Mutations in a minibinder against an SRPBCC family protein

The target was an SRPBCC family protein from Acidimicrobiales, or possibly one domain of it.

Target sequence: MAQLTERPADWPLTAPIIVSNTRRIAAPVDAVWARIADHETWPEWFTDLSSVTVTFGAEGVGGGRDVKVPGMTVRERFTAWDPPHRFAFTLFEGPRIMTSMAESVELAPDGDGCTITYTQGIEPAKGFGWLLTAMAKRLDGQQRAALDRLAALVESATPTPDT

Starting binder sequence: SEDAEREAILIDAMRVAIAFYKTKEERKRAFKLLKSAGYLKGSDELSRVFAAWVDDPKEARKGLEELFAKR

This is the structural model for those sequences.
């Protein structure tokens, strides 16, 4: 594990490796945001995560959390916090085979629902592009499954739309 | 040293493989690529533990966690 190069909120869109998925959720933006902002419950829908722990500030730029997956813990710093529309973060501690990893979650109203876009950006360390490109295929499947589970959670919890 | 740096990189490649490589075919590929790139040379304990993880990740979990705690 090493200190990584921190990246700004827009960097995932310009990273050497990009994994991004967009999905419509049949629930209001505020209902989806409530789940996104609830850091320590992320493993309920992003089941590849073992735990998420807020370490410094749950809200706002400069906040932080630890994310545990099988075999490691990465440390994240928040780079955007614009409720109910945008949460972005960058790894400041992670595996030496990358120089940077950063992520953004963007929510937009979409009729009576919401469109979510989840983007992960990765810059491999020199010589590790092959390993991280293969990992990106797995990440793409993980993101799609996570967004499906998030939609199921918020859609099942949403009251009748006429009230 | 160059050997210490290579071993630190190997450990972090193993961490990523454990986190994201779920099928045996994926795990075998990661092992073979690291071996062919020379990262396993001179690290017999890590190589044996990684090979055990490729075969049976649940059985190897405790040994991996103990090994990573030393590093």
């Amino acid at each position: 594990m090493a200190q990584l190069t921190e990246r700004p909120a827009d960097w995932p869109l310009t990273a050497p490796i990009i994994v991004s998925n967009t999905r419509r959720i049949a629930a209001p933006v505020d209902a989806v945001w409530a789940r996104i902002a609830d850091h320590e419950t992320w493993p309920e829908w992003f089941t590849d995560l073992s735990s998420v722990t807020v370490t410094f500030g749950a809200e706002g730029v400069g906040g932080g959390r630890d994310v545990k997956v099988p075999g490691m813990t990465v440390r994240e710093r928040f780079t955007a916090w614009d409720p109910p529309h945008r949460f972005a973060f960058t790894l400041f501690e992670g595996p030496r085979i990358m120089t940077s990893m950063a992520e953004s979650v963007e929510l937009a109203p979409d009729g009576d629902g919401c469109t979510i876009t989840y983007t992960q950006g990765i810059e491999p360390a020199k010589g590790f592009g092959w390993l991280l490109t293969a990992m990106a295929k797995r990440l793409d499947g993980q993101q799609r499954a996570a967004l499906d589970r998030l939609a199921a959670l918020v859609e099942s919890a949403t009251p009748t739309p006429d009230t | 040293s160059e050997d210490a740096e290579r071993e630190a990189i190997l450990i972090d490649a193993m961490r990523v493989a454990i986190a994201f490589y779920k099928t045996k075919e994926e795990r075998k590929r990661a092992f073979k690529l690291l071996k062919s790139a020379g990262y396993l040379k001179g690290s017999d304990e890590l190589s044996r533990v990684f090979a055990a993880w490729v075969d049976d990740p649940k059985e190897a979990r405790k040994g991996l966690e103990e090994l990573f705690a030393k590093r």

All structures and binding effects here were computed rather than measured, and these predictions may be mistaken.

Variant 1. The mutation was serine 36 to lysine, in the binder's second helix, where the serine had no steady contact with the target. By prediction, it left the binder binding more tightly. Lys36 made no steady contact either, so the interface did not explain the gain, although lysine generally suits a helix better than serine does. This variant became the parent sequence.

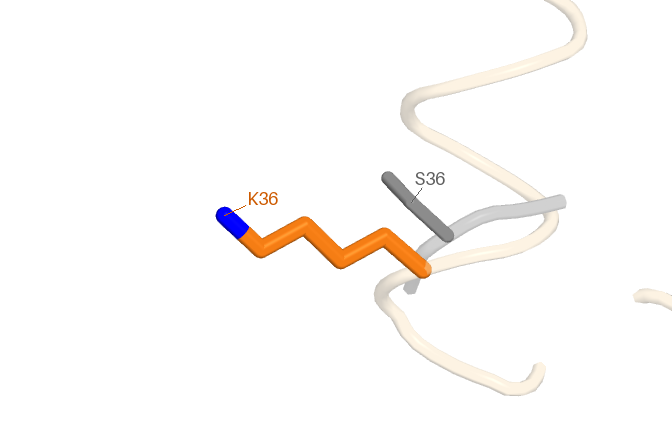
Serine 36 to lysine, with the old side chain gray and the new one orange; target residues, blue in the close-ups, are too distant to appear here. Here and below, any dashes link polar atoms that lie close in one sampled model; the text counts only contacts that most of the models share.

Variant 2. Arginine 15 to glutamine changed a residue in the binder's first helix that lay against the target's Met1 and Met72. With this mutation, the binder's predicted hold loosened greatly, and no reliable bound arrangement emerged. Glutamine is shorter and uncharged, so the reach of arginine, its charge or both probably mattered. The parent sequence was kept.

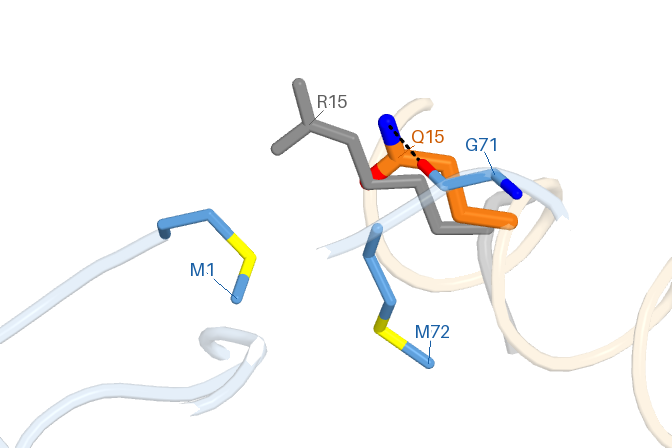
Arginine 15 to glutamine, with the target's Met1, Gly71 and Met72.

Variant 3. Leucine 33 to arginine altered a second-helix residue that rested on the target's Trp130. In the model, it rendered the binder about as sticky toward the target as before. Arg33 also lay on Trp130, while the binder's Ile9 lost contact with the target's Arg96. Arginine's long side chain could apparently stand in for leucine against the ring. The mutation was not carried forward at this point.

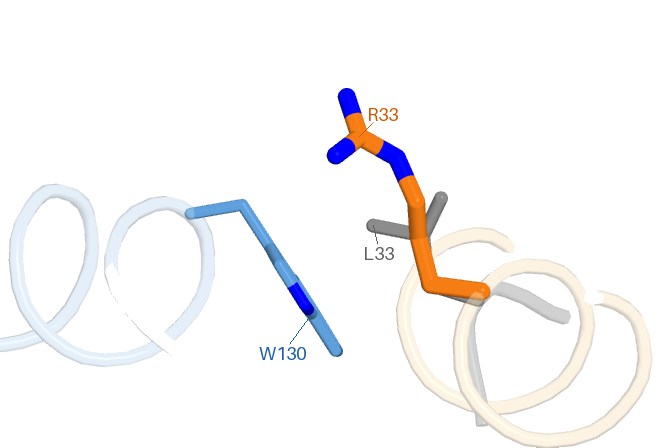
Leucine 33 to arginine, with the target's Trp130.

Variant 4. Tyrosine 21 to glutamate fell in the loop after the first helix. The tyrosine touched the target's Leu131 and Ala134 and formed a hydrogen bond to the Leu131 backbone. The predicted consequence for complex formation was little or no difference. Glu21 only grazed those residues, while the binder's Val16 gained contact with Leu131. The ring and its hydrogen bond therefore seemed dispensable, but the parent sequence stayed as it was.

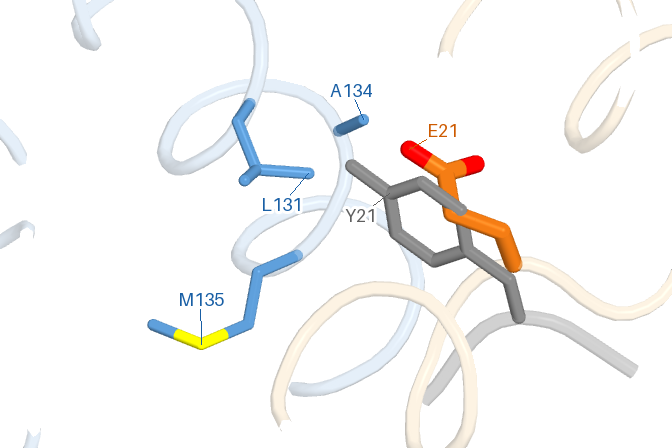
Tyrosine 21 to glutamate, with the target's Leu131, Ala134 and Met135.

Variant 5. Next came phenylalanine 20 to proline, at the end of the first helix. The ring nestled against the target's Met135, Arg138, Leu139 and Gln142, and the residue's backbone formed a hydrogen bond with Arg138. Relative to the parent sequence, predicted affinity was sharply lowered, and the binder could not be placed with confidence. Proline both removed a large hydrophobic surface and constrained the backbone, and either could have been responsible. It was discarded.

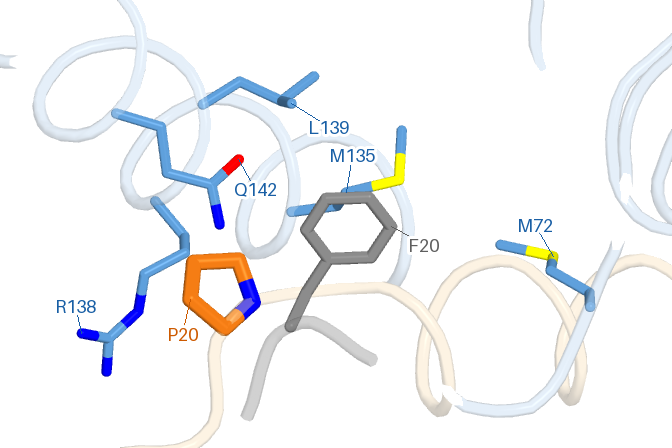
Phenylalanine 20 to proline, overlaid on the parent's pose, with the target's Met135, Arg138, Leu139 and Gln142.

Variant 6. Glycine 42 to aspartate changed a binder loop residue with no lasting target contact. The mutation probably left the binder binding about as tightly, according to the calculation. Asp42 also stayed clear of the target, which suggested that this loop had room for a small charged side chain. The parent sequence was retained.

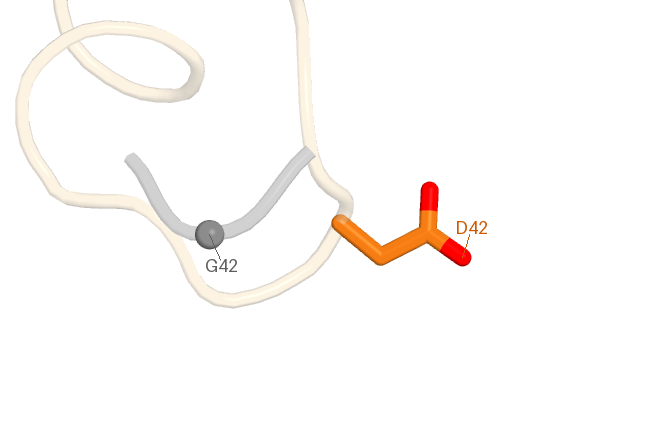
Glycine 42 to aspartate, with the parent overlaid on the variant's pose and no target residue near enough to draw.

Variant 7. Aspartate 12 to valine replaced a first-helix residue that formed hydrogen bonds to the backbone of the target's Met1 and Arg96 and sat against both of them and Pro95. With valine there, the computed hold became far looser, and no dependable binding pose was found. Backbone groups covered by an interface need polar partners, and valine's side chain could presumably offer them nothing. The mutation was dropped.

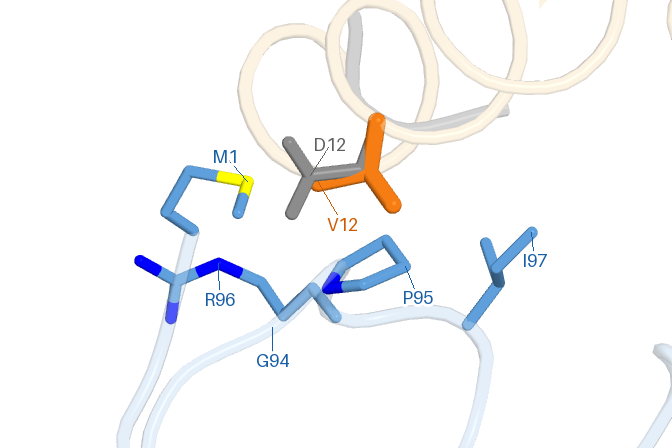
Aspartate 12 to valine, overlaid on the parent's pose, with the target's Met1, Pro95 and Arg96.

Variant 8. Alanine 30 to phenylalanine enlarged a second-helix residue that just brushed the target's Trp130. It rendered the modelled binder less sticky. Phe30 reached the target's Leu131, but the binder's Ile9 lost contact with Arg96, and its Asp12 no longer rested against Met1. The bulky ring may have nudged the binder out of position, gaining a local contact at the first helix's expense. Alanine was kept.

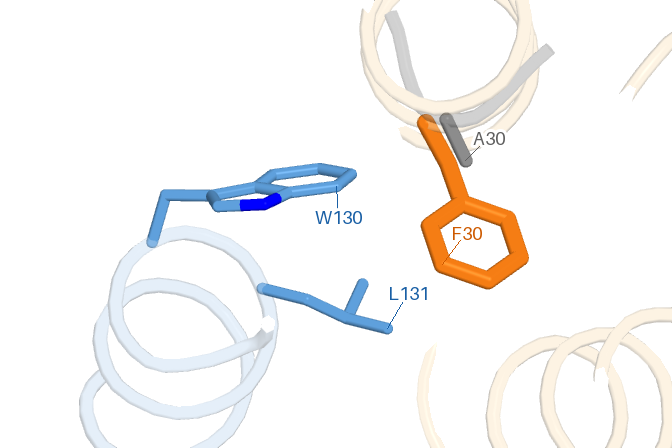
Alanine 30 to phenylalanine, with the target's Trp130 and Leu131.

Variant 9. Aspartate 12 to threonine again changed the residue that met the target's Met1, Pro95 and Arg96. The predicted result was a large loss in complex formation, with no trustworthy pose. Threonine can form hydrogen bonds, but its single uncharged hydroxyl probably could not replace a carboxylate serving two backbone sites. The parent sequence stood.

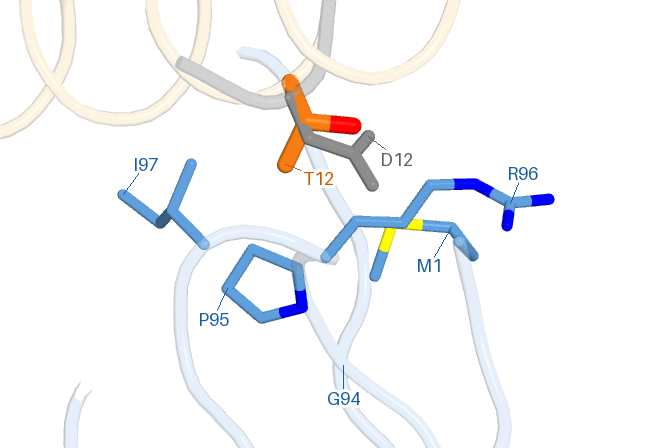
Aspartate 12 to threonine, with the target's Met1, Pro95 and Arg96.

Variant 10. Isoleucine 18 to valine trimmed one carbon from a first-helix residue that had no steady target contact. Relative to the parent sequence, computed affinity was raised. Val18 did not engage the target either, so the contacts gave no explanation, though a subtle change in the binder's own packing was possible. This variant became the parent sequence.

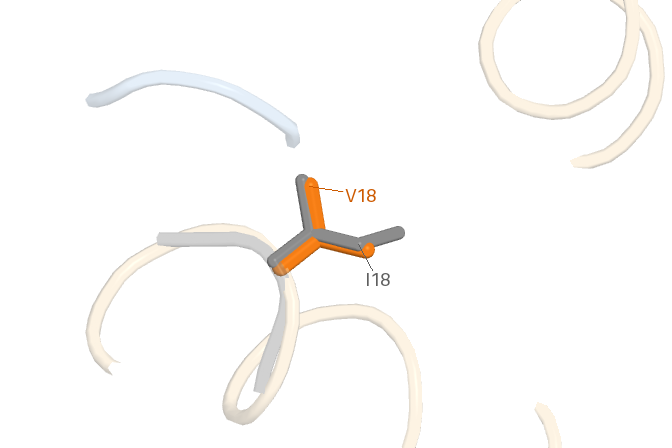
Isoleucine 18 to valine, with no target residue near enough to draw.

Variant 11. Aspartate 12 to glutamate lengthened the side chain while preserving its charge. In this parent, Asp12 had a salt bridge with the target's Arg96 as well as its hydrogen bonds and its contacts with Met1, Pro95 and Arg96. The mutation was predicted to leave the binder binding far less tightly.

Glu12 kept the hydrogen bonds and salt bridge but no longer packed against Met1. The binder's Ala8 and Ile9 lost contact with Arg96, and its Phe20 stopped packing against Arg138, although its Tyr21 gained contact and a hydrogen bond with the target's Met135. The extra carbon probably shifted the helix to accommodate the same polar bonds. The mutation was not kept.

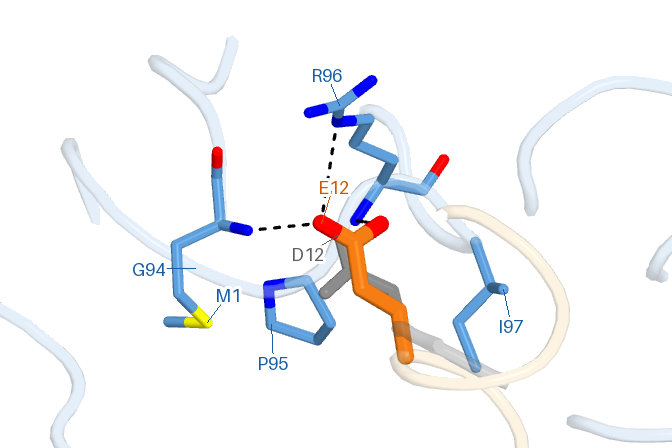
Aspartate 12 to glutamate, with the target's Met1, Pro95 and Arg96.

Variant 12. Leucine 33 to arginine was tried again, now with Val18 in the binder and the leucine still resting on the target's Trp130. With this mutation, the predicted hold tightened. Arg33 kept the Trp130 contact, and the binder's Val16 gained one with the target's Leu131. A positive charge can interact favorably with a tryptophan ring, but the same mutation had been neutral in variant 3, so any benefit seemed to depend on context. This variant became the parent sequence.

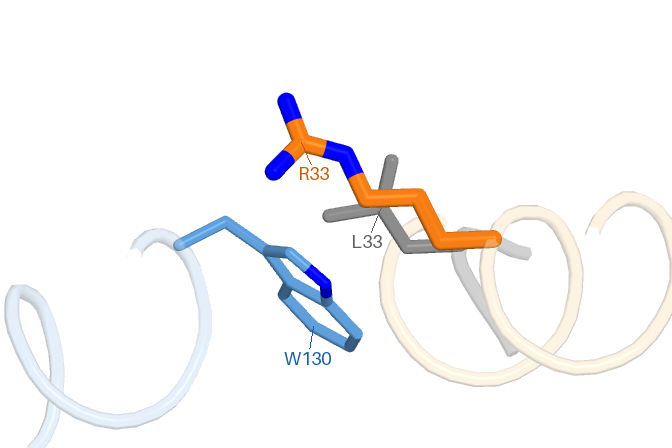
Leucine 33 to arginine, with the target's Trp130.

Variant 13. Alanine 60 to glycine removed a methyl group in the binder's fourth helix, at a position with no regular target contact. In the calculation, it rendered the binder less sticky. Gly60 made no such contact either. Glycine tends to destabilize helices, so the cost may have fallen on the binder's own fold. Alanine stayed.

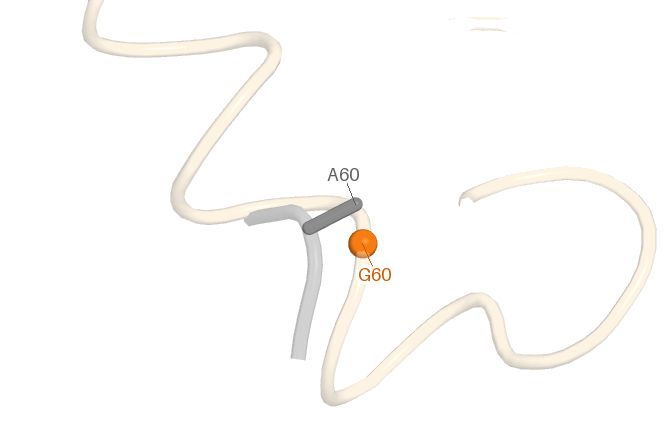
Alanine 60 to glycine, with no target residue near enough to draw.

Variant 14. Aspartate 12 to methionine put a long, nonpolar side chain in place of the one bonded to the backbone of the target's Met1 and Arg96. The computed consequence was a large loss in complex formation, and the binder's placement became uncertain. Methionine's flexibility apparently could not make up for the missing carboxylate. The parent sequence was kept.

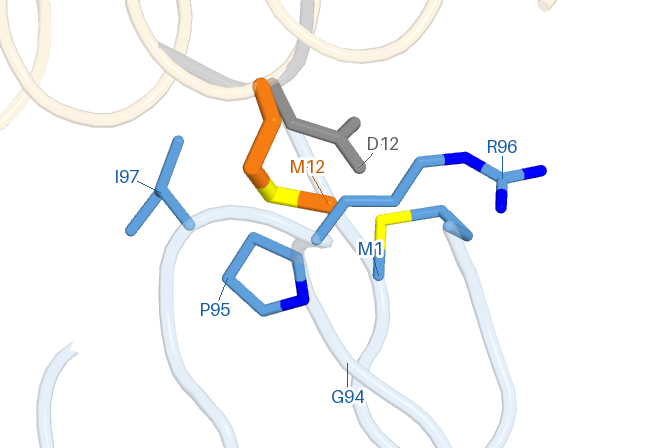
Aspartate 12 to methionine, overlaid on the parent's pose, with the target's Met1, Pro95 and Arg96.

Variant 15. Alanine 13 to asparagine changed a first-helix residue that lightly touched the target's Ile97, Phe128 and Leu131. Predicted affinity fell far below that of the parent sequence, and no convincing complex was obtained. A larger, polar side chain probably fitted poorly among these hydrophobic residues, so even a light contact could mark a demanding position. The mutation was discarded.

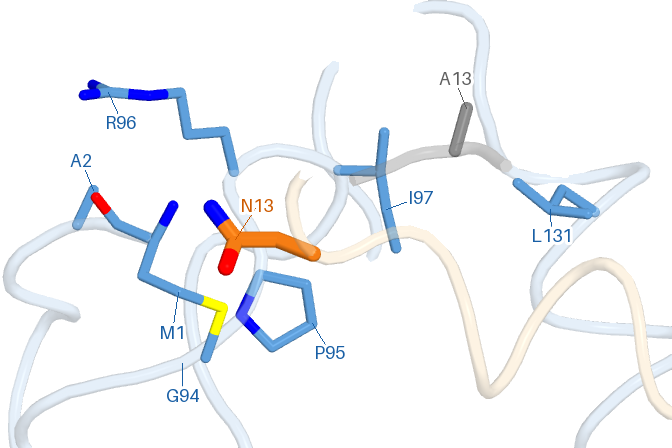
Alanine 13 to asparagine, overlaid on the parent's pose, with target residues including Pro95, Ile97 and Leu131.

Variant 16. Tyrosine 21 to leucine returned to the loop residue, which in this parent leaned on the target's Leu131 and Ala134. By prediction, the mutation left the binder binding more tightly. Leu21 packed only against Leu131, and the binder's Phe20 lost its backbone hydrogen bond to the target's Arg138, so added contacts did not explain the gain. Glutamate had already suggested that the ring was unnecessary, and a compact hydrophobic side chain may have fitted better beside Leu131. This variant became the parent sequence.

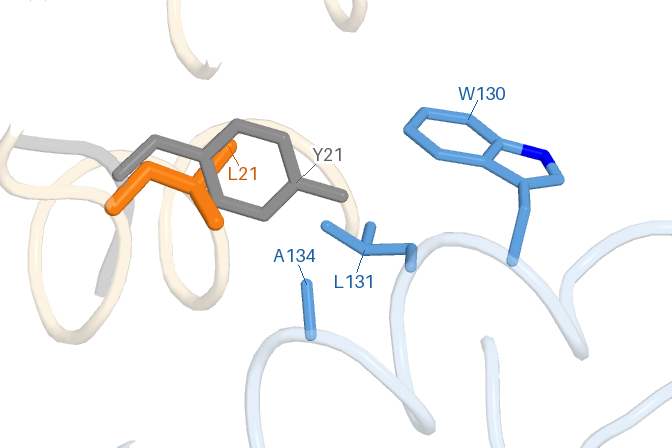
Tyrosine 21 to leucine, with the target's Trp130, Leu131 and Ala134.

Variant 17. Phenylalanine 68 to glutamine altered a fourth-helix residue that only skimmed the target's Gly71. With glutamine there, the modelled hold loosened. Gln68 skimmed Gly71 too, leaving the loss unexplained by the contacts; the ring may have supported the binder's own packing. Phenylalanine was retained.

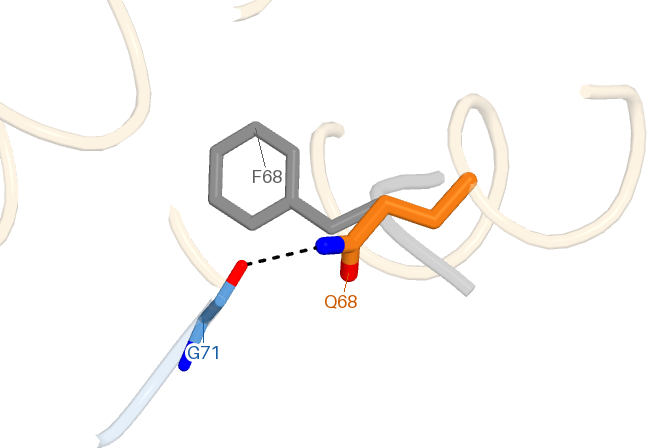
Phenylalanine 68 to glutamine, with the target's Gly71.

Variant 18. Aspartate 12 to valine was repeated in the newer parent sequence, where Asp12 bonded to the backbone of the target's Met1 and Arg96, touched Pro95 and formed a salt bridge with Arg96. It rendered the binder far less sticky in the prediction. This time a pose emerged, with Val12 against the target's Pro95 and Ile97 but without the polar bonds. The binder's Ala8, Arg15 and Val16 also lost contact with Arg96, Met72 and Pro95, respectively. Hydrophobic contact apparently could not replace aspartate's anchoring, and the mutation was dropped.

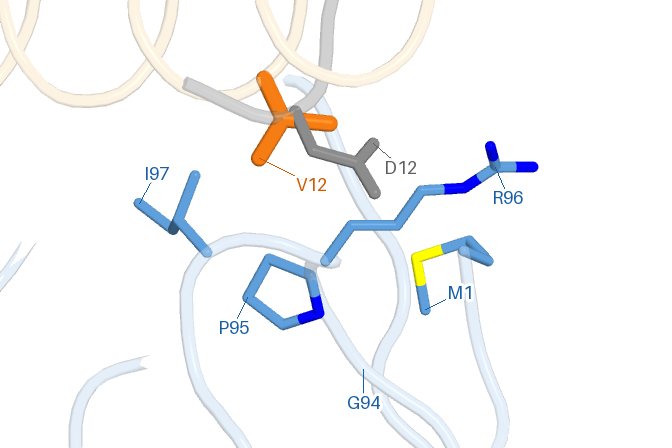
Aspartate 12 to valine, with the target's Met1, Pro95, Arg96 and Ile97.

The best design was variant 16, which combined serine 36 to lysine, isoleucine 18 to valine, leucine 33 to arginine and tyrosine 21 to leucine. Its interface was modelled with confidence, and it was predicted to bind far better than the starting binder.

Final binder sequence: SEDAEREAILIDAMRVAVAFLKTKEERKRAFKRLKKAGYLKGSDELSRVFAAWVDDPKEARKGLEELFAKR

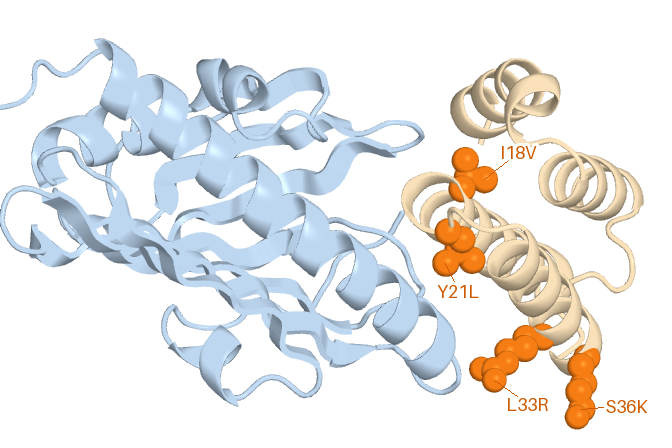
The whole final complex, with the target pale blue, the binder pale orange and the side chains that differ from the start as orange spheres.

The predictions favored a binder whose first helix carried the interface. Position 12 called for aspartate, a short carboxylate that bonded to the backbone of the target's Met1 and Arg96 and paired with the Arg96 side chain. Valine, threonine, methionine and even glutamate all fared far worse. The models also preferred small alanine at 13, long, positive arginine at 15 beside the target's Gly71 and Met72, and phenylalanine at 20 against its Met135, Arg138 and Leu139, although each was compared with only one alternative.

Beyond that helix, the predictions favored leucine at 21 against the target's Leu131, with alanine at 30 and, in the later background, arginine at 33 against its Trp130. Other binder residues contributed contacts but were never varied: Ala8 and Ile9 on Arg96, Ile9 and Tyr39 on Phe128, Val16 on Pro95, Ile97, Leu131 and Met135, Leu34 on Trp130, and Lys22 and a salt-bridging Glu26 on Arg138. Away from the main contacts, Val18 and Lys36 were preferred for uncertain reasons. The changes to avoid, as predicted, were any tested replacement of Asp12, asparagine at 13, glutamine at 15 or 68, proline at 20, a bulky ring at 30 and glycine at 60.